The starting design was an antibody Fv modelled against a bacterial toxin, possibly a single domain of it.

Target sequence: MARVTRRPEAEADILEIWLYIADDSVVEADRWIDRLDERLALWATQPKMGRARDELSPGIRSLPFGRYVVFFEPLPDGIDVVRVLHGSQDIDEQFQ

Starting design: VH: QITLKESGPTLVKPTQTLTLTCTVSGFPRIKDVDHWIRQPPGKALEWLGVIEYLNKKSYNAAFMSRLTITKDNSKNQVVLTMNNMDPVDTATYYCARSGPDETWFEYWGQGTLVTVSS VL: DIQMTQSPSSLSASVGDRVTITCKASQDIDLMLAWYQQKPGKAPKLLIYDATFRHTGVPDRFSGSGYGTDFTFTISSLQPEDIATYFCQQNLEYPYTFGQGTKLEIK

The two are predicted to dock like this:
Amino acid sequence: MARVTRRPEAEADILEIWLYIADDSVVEADRWIDRLDERLALWATQPKMGRARDELSPGIRSLPFGRYVVFFEPLPDGIDVVRVLHGSQDIDEQFQ
Amino acid sequence: QITLKESGPTLVKPTQTLTLTCTVSGFPRIKDVDHWIRQPPGKALEWLGVIEYLNKKSYNAAFMSRLTITKDNSKNQVVLTMNNMDPVDTATYYCARSGPDETWFEYWGQGTLVTVSS
Amino acid sequence: DIQMTQSPSSLSASVGDRVTITCKASQDIDLMLAWYQQKPGKAPKLLIYDATFRHTGVPDRFSGSGYGTDFTFTISSLQPEDIATYFCQQNLEYPYTFGQGTKLEIK
Repeated sequence: MARVTRRPEAEADILEIWLYIADDSVVEADRWIDRLDERLALWATQPKMGRARDELSPGIRSLPFGRYVVFFEPLPDGIDVVRVLHGSQDIDEQFQ
Repeated sequence: QITLKESGPTLVKPTQTLTLTCTVSGFPRIKDVDHWIRQPPGKALEWLGVIEYLNKKSYNAAFMSRLTITKDNSKNQVVLTMNNMDPVDTATYYCARSGPDETWFEYWGQGTLVTVSS
Repeated sequence: DIQMTQSPSSLSASVGDRVTITCKASQDIDLMLAWYQQKPGKAPKLLIYDATFRHTGVPDRFSGSGYGTDFTFTISSLQPEDIATYFCQQNLEYPYTFGQGTKLEIK
């Protein structure tokens, strides 16, 4: 079983996005979470997918997810989600 | 259920300005994203542009100089304005809507054929 | 702009046949591809998003696969109501671009 873990910053990112969508529709916010979870499970089986982002932090990779970018580190048995940011955000400023 | 409907002129003369209105009805979500897309007869769809919830706009560079998209939240309307129409702009024009996090088009209007001729 | 090249441009098949349509992107688009069905005189209808996931209410006979630049859309057992034009869309970056379509007919 490929493993998916999430750093506290990623959990906060995800909650913030859920709240943003839920303000308009709780049903759609829950669907977004379900789609994200399905996508993370897929990526965990192939942790070399995506684009290397060593310029941000060594070992970080990114993959697009709708209007967001998911930043993760490969693990021997899955992935560790580091951040989930909107594509329009200043990535360098957000990634500390 | 959300529905979209395009309205406006079906015949426009060359050089005139086209204005099309997309009216959204049902239980629309306010953070959804609205797009304009056209399909010339027998040809592929062409994405024209988008207006997002907070009025951020992006236009296809090919049409950017003559294209404006605006939104009237009080009327649930999204308006396309396209200047200097030419016969090659003859197409079926669609409005489409995606969720704030989505980049595919879940909802489409029925489309309106706009013919540009003398 | 990312170009989407679709093949074949038209296809004729019998009810029950397996139908395969391909779409190739001019650059790596990861999984950022959708498939649509468009019947004559109608607006497009979303079938597949993120290359592989069926939209709500889409029958199991429709599927998609691929990653990067090469994508495949499959109808496992063609039905009479599947007469339509099918096309792909890259949704990685603006301007979103579409394949030219595959017109599917029943023999």

Every structure and binding outcome described here was computed, not measured. Residues are numbered sequentially along each chain, with H: and L: marking the binder's heavy and light chains; unprefixed residues belong to the target.

CDR-H3 lay between the target's helices and the loop bearing Gly66 and Arg67, reaching Tyr20, Ile21, Trp32, Arg35 and Tyr68. Its backbone hydrogen-bonded to Arg67, which was also held by H:Glu52 and L:Tyr94. On one flank, CDR-H1 met the acidic Asp23, Asp24 and Glu28. On the other, the light chain covered Arg39, Met49, Leu63 and Pro64. Each design was compared with the parent sequence, meaning the best one up to that point.

## Design 1

Arginine in place of H:Lys31, with isoleucine in place of H:Glu102, was evaluated for its effect on binding, and the prediction was neutral. Arginine kept the salt bridge to Asp23 but lost the hydrogen bond to the Tyr20 backbone. Isoleucine gave up a salt bridge to Arg35 while removing a negative charge near Glu28, effects that may have cancelled. Neither change was kept.

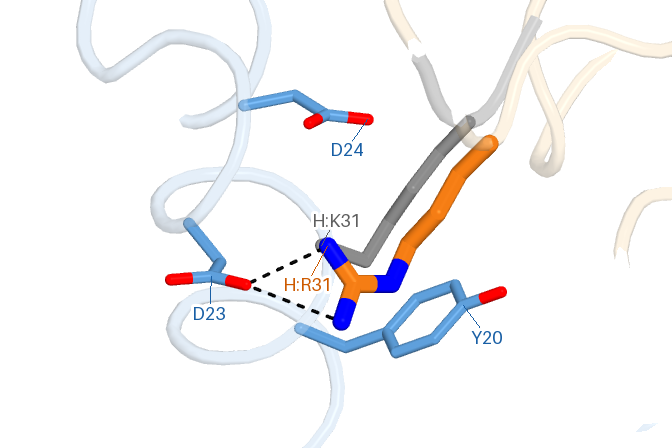
Arginine (orange, new) in place of H:Lys31 (gray, old), with target residues Tyr20, Asp23 and Asp24 (blue). Each close-up shows one of several predicted models, with close polar atoms joined by dashes; some don't hold up in repeat predictions, and the text doesn't count them.

## Design 2

Here threonine in place of H:Ile30 kept predicted binding steady. Both residues hydrogen-bonded to Asp24 through the backbone, and threonine also did so through its hydroxyl. That gain was perhaps offset as H:Arg29 lost contact with Asp24 and H:Lys31 lost its bond to Tyr20. The parent sequence stood.

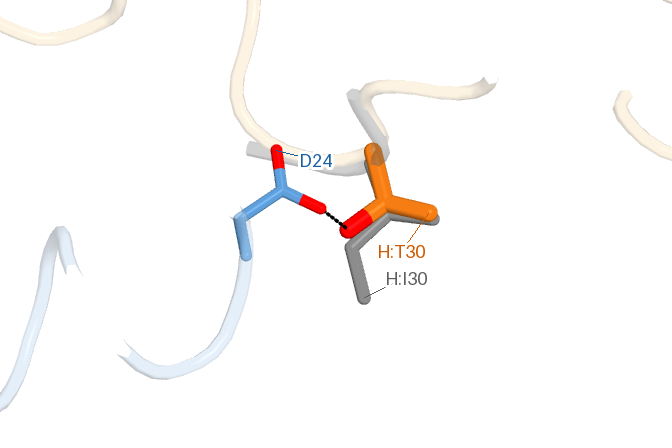
Threonine in place of H:Ile30, beside Asp24.

## Design 3

Modelled binding with histidine in place of H:Tyr53 and glycine in place of H:Pro100 held. Histidine, like tyrosine, only grazed Tyr20. Glycine lost proline's packing against Tyr20 but preserved the backbone hydrogen bond to Arg67, and H:Glu102 settled against Arg35, possibly compensating. The pair was not carried forward.

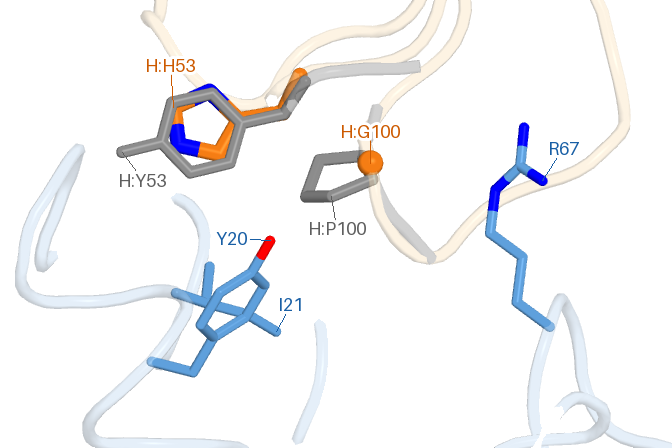
Glycine in place of H:Pro100 and histidine in place of H:Tyr53, with Tyr20, Ile21 and Arg67.

## Design 4

When lysine was put in place of L:Met32, binding was predicted to go down sharply. Methionine had rested against Pro64 and Gly66. The new complex could not be modelled reliably, so its contacts were unknown, but a charged amine plausibly suited this largely nonpolar spot poorly. Methionine was retained.

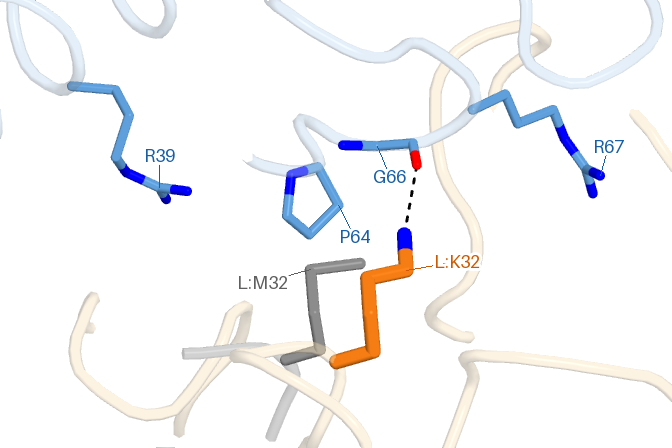
Lysine in place of L:Met32, with Arg39, Pro64, Gly66 and Arg67.

## Design 5

With tyrosine in place of L:Asp30, the binder ranked above the parent sequence in predicted binding. Aspartate had formed a salt bridge with Arg39 and touched Leu63 and Pro64. Tyrosine gave up the bridge but extended the packing to Gly50 and Arg51, while L:Asp50 came to lie against Arg39. Broad coverage by a ring was apparently worth more here than the charge pair. This design became the parent sequence.

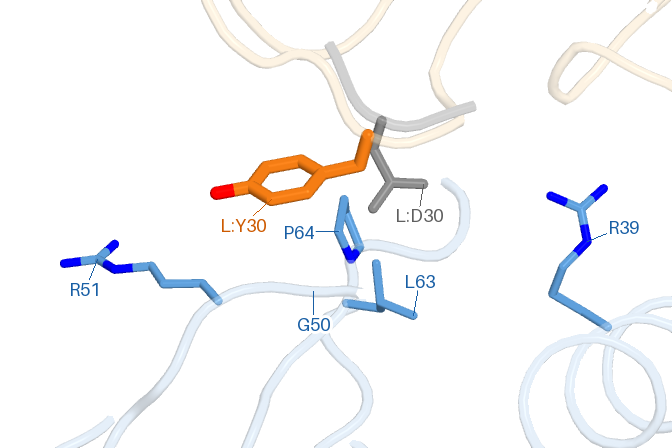
Tyrosine in place of L:Asp30, among Arg39, Gly50, Arg51, Leu63 and Pro64.

## Design 6

Tryptophan in place of L:Tyr30 and glutamate in place of L:Tyr96 were evaluated together, and the prediction was unfavorable. Tryptophan covered the same target residues as tyrosine, while glutamate lost a marginal contact with Arg67 and made no lasting one of its own. These contacts did not explain the decline or single out either change. Both were dropped.

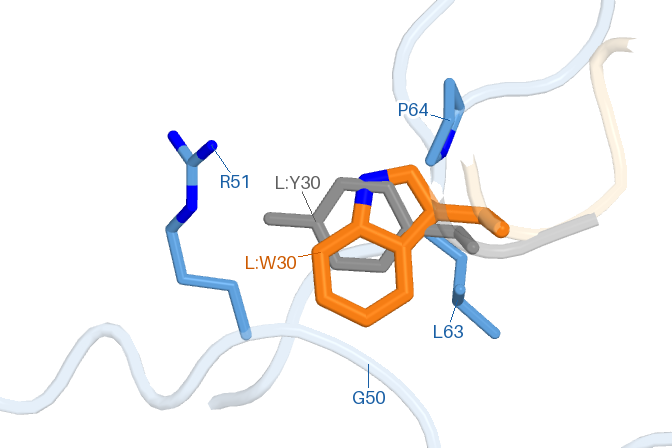
Tryptophan in place of L:Tyr30, with Gly50, Arg51, Leu63 and Pro64.

## Design 7

Here arginine in place of L:Met32 greatly lowered predicted binding. It still lay against Pro64 and Gly66 and added a hydrogen bond to the Gly66 backbone, but L:Leu92 parted from Pro64 and H:Asp101 from Ile21. As with lysine, the likely difficulty was burying a polar, charged group, a cost the new bond seemingly did not repay. The parent sequence was unchanged.

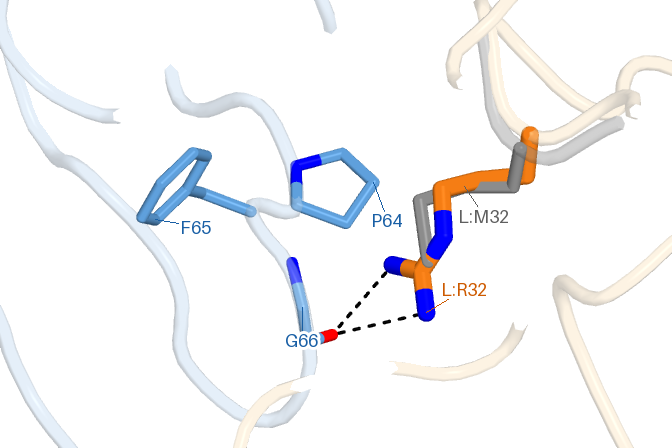
Arginine in place of L:Met32, beside Pro64, Phe65 and Gly66.

## Design 8

Predicted binding with alanine in place of H:Asp101 improved greatly. In the parent sequence, aspartate sat among Ile21, Trp32 and Tyr68, without the bonds to Trp32 and Arg35 that it had made in the starting design. Alanine kept the aromatic contacts and the backbone hydrogen bond with Arg67, probably sparing the cost of stripping water from a carboxylate.

Elsewhere, H:Pro100 lost its bond to Arg67 but reached Ile21, H:Tyr53 closed on Tyr20, and L:Phe53 met Leu42. This design became the parent sequence.

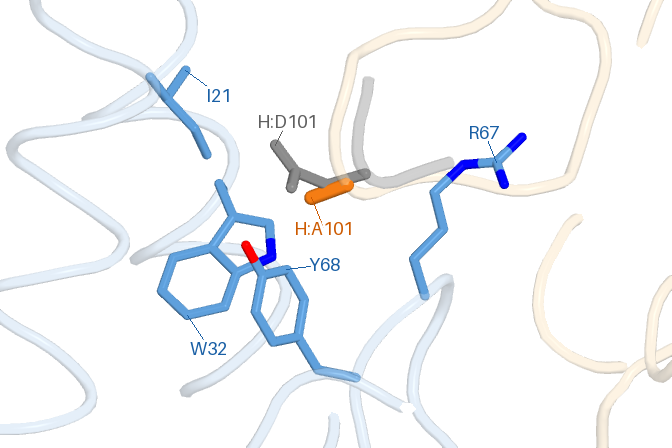
Alanine in place of H:Asp101, among Ile21, Trp32, Arg67 and Tyr68.

## Design 9

When tryptophan in place of H:Lys31 and tyrosine in place of H:Ala101 were applied, computed binding went down steeply. Tryptophan lay along Asp24, Ser25 and Glu28, without lysine's salt bridge to Asp23 or its hydrogen bonds to Tyr20 and Asp24. Tyrosine reached Ile21 but lost the backbone bond with Arg67. H:Ile30, H:Val33 and H:Pro100 also lost contacts, suggesting that bulk at one or both sites displaced the loops. Neither change was kept.

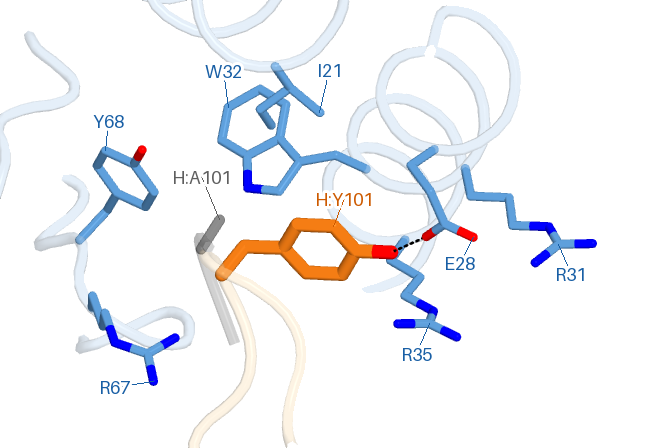
Tyrosine in place of H:Ala101, with neighbors including Ile21, Trp32, Arg67 and Tyr68.

## Design 10

With tryptophan in place of H:Gly99, the binder was predicted to rank below the parent sequence. Glycine had only brushed Arg67, whereas the indole lay against Ser25 and Glu28. Despite some gains nearby, H:Arg29 lost its packing and salt bridge with Glu28, and H:Val33 left Arg67. The ring may have displaced a better partner for Glu28. Glycine was retained.

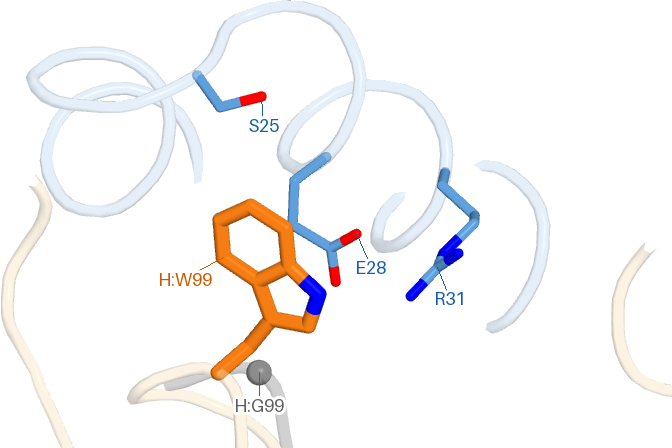
Tryptophan in place of H:Gly99, near Ser25, Glu28 and Arg31.

## Design 11

Aspartate in place of H:Glu52 was evaluated, and its predicted effect on binding was unfavorable. The shorter acid kept the salt bridge with Arg67 and added a hydrogen bond to His86, but the binder shifted on the target. CDR-H1 lost its salt bridge to Asp23 and hydrogen bonds to Tyr20 and Asp24. Glutamate's extra reach probably let both regions engage at once, and it stayed in the parent sequence.

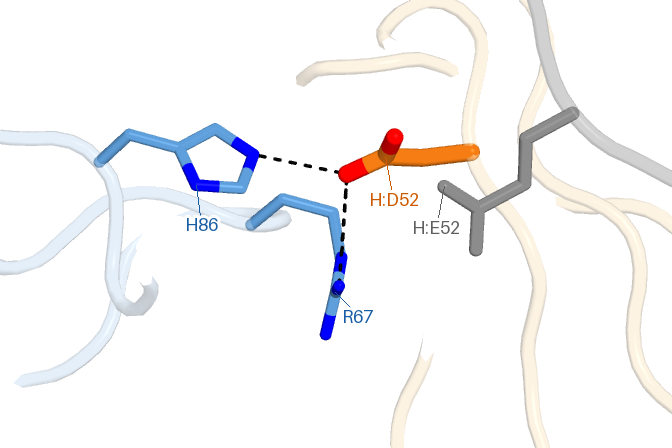
Aspartate in place of H:Glu52, with Arg67 and His86.

## Design 12

Here histidine in place of H:Tyr53 left modelled binding steady. Either ring rested against Tyr20, suggesting that the smaller aromatic sufficed. Elsewhere, L:Leu31 lost contact with Met49 at no evident cost. The change was not adopted.

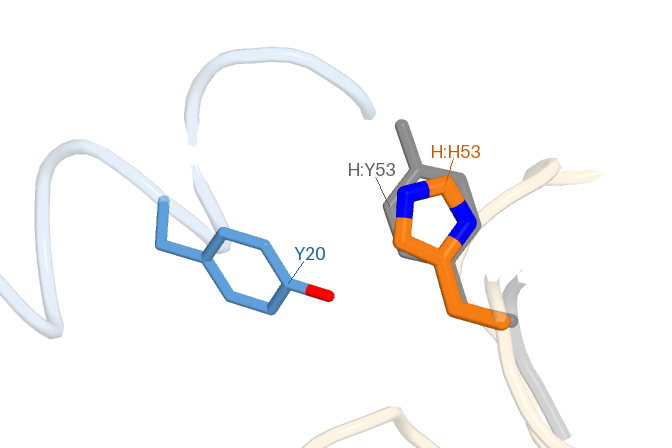
Histidine in place of H:Tyr53, beside Tyr20.

## Design 13

Computed binding with threonine in place of H:Ser98 held. Both residues made only glancing contact with Arg67, so the added methyl group appeared to be accommodated without contributing. Serine was kept.

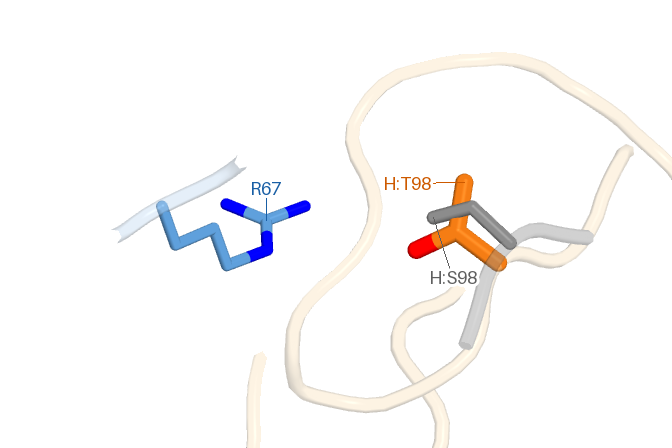
Threonine in place of H:Ser98, near Arg67.

## Design 14

When asparagine was put in place of H:Pro28, binding was predicted to stay flat. Proline had scarcely reached Asp24, and asparagine made no persistent contact with the target, consistent with a position at the rim of the interface. The parent sequence stood.

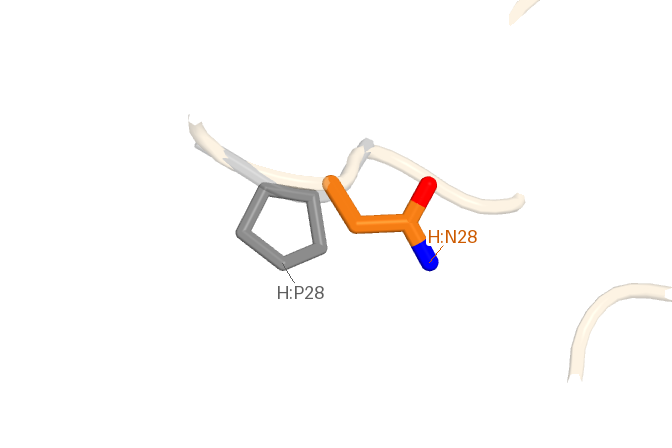
Asparagine in place of H:Pro28, with no target residue near enough to show.

## Design 15

With leucine in place of H:Ala101 and tyrosine in place of L:Met32, the binder ranked far below the parent sequence in predicted binding. Leucine kept alanine's contacts and reached Ile21, which H:Pro100 no longer touched. Tyrosine hydrogen-bonded to the backbones of Pro64 and Gly66 but lost methionine's packing against Gly66. Crowding at either site was plausible, although the contacts did not account for so large a decline. Both changes were discarded.

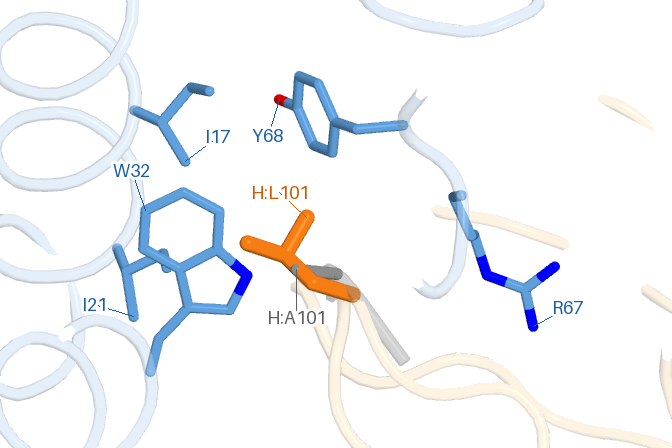
Leucine in place of H:Ala101, among Ile17, Ile21, Trp32, Arg67 and Tyr68.

## Design 16

Glycine in place of L:Phe53 was evaluated for its effect on binding, and the prediction was neutral. The ring had covered Glu38, Arg39 and Leu42, whereas glycine merely skimmed Arg39. L:Asp50 lost its salt bridge to Arg39, though L:Thr52 gained a hydrogen bond to that residue, which only partly explained the tolerance. Phenylalanine was retained.

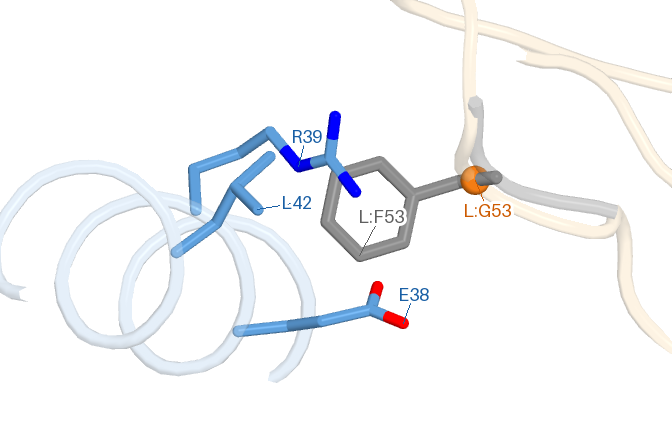
Glycine in place of L:Phe53, with Glu38, Arg39 and Leu42.

## Design 17

Here methionine in place of L:Leu31, together with leucine in place of L:Thr52, raised predicted binding. Methionine kept the contacts with Arg39 and Met49 and exchanged Trp43 for Leu42. L:Leu52 only grazed Leu42, much as threonine had grazed Arg39 and Leu42. A better nonpolar fit around Leu42 may have been responsible, but neither change was tested alone. Both were carried forward.

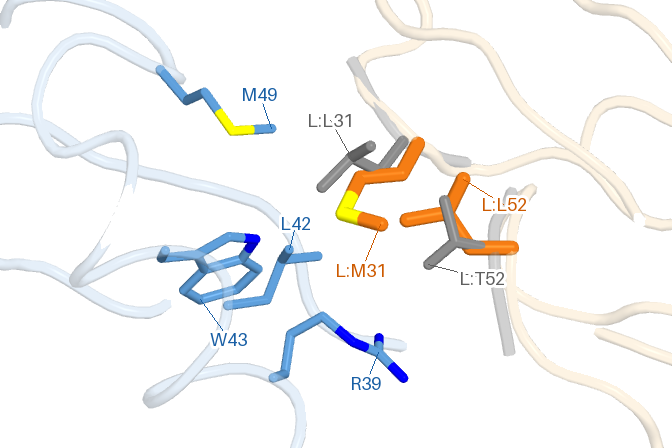
Methionine in place of L:Leu31 and leucine in place of L:Thr52, with Arg39, Leu42, Trp43 and Met49.

## Final design and target preferences

Design 17 ranked best overall, far above the starting design in predicted binding, and its interface was modelled with confidence. It carried H:Ala101, L:Tyr30, L:Met31 and L:Leu52.

Final sequence: VH: QITLKESGPTLVKPTQTLTLTCTVSGFPRIKDVDHWIRQPPGKALEWLGVIEYLNKKSYNAAFMSRLTITKDNSKNQVVLTMNNMDPVDTATYYCARSGPAETWFEYWGQGTLVTVSS VL: DIQMTQSPSSLSASVGDRVTITCKASQDIYMMLAWYQQKPGKAPKLLIYDALFRHTGVPDRFSGSGYGTDFTFTISSLQPEDIATYFCQQNLEYPYTFGQGTKLEIK

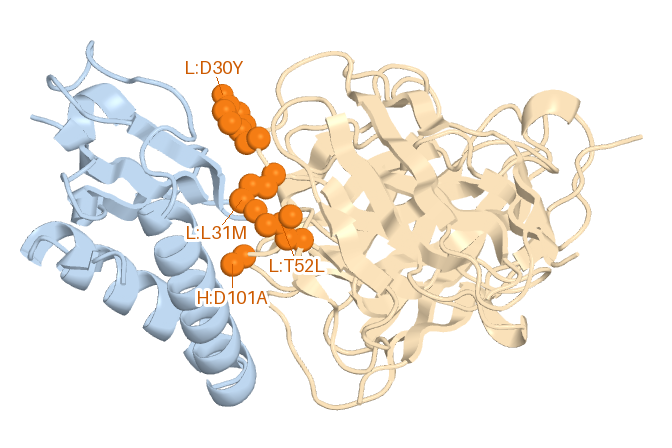
The final complex, with the target pale blue, the binder pale orange and side chains that differ from the start as orange spheres.

At the center, the predictions favored a small, uncharged residue, H:Ala101, facing Trp32 and Tyr68 with its backbone bonded to Arg67. Arg67 was better served by the reach of H:Glu52 than by aspartate. On the light-chain side, they favored uncharged packing: an aromatic ring at L:30 over Leu63 and Pro64, methionine at L:32 against Pro64 and Gly66, and the pair L:Met31 and L:Leu52 near Leu42. The best design also retained complementary charges, with H:Arg29 and H:Lys31 facing Glu28 and Asp23, and H:Glu102 and L:Asp50 facing Arg35 and Arg39, although the latter bridges appeared dispensable in some designs.

The changes tried at H:28, H:30, H:53, H:98 and L:53 made little predicted difference. The predictions argued against an acid at H:101, a positive charge at L:32 and a bulky ring at H:99. Large side chains at H:101 also appeared best avoided, though they were tested only alongside other changes.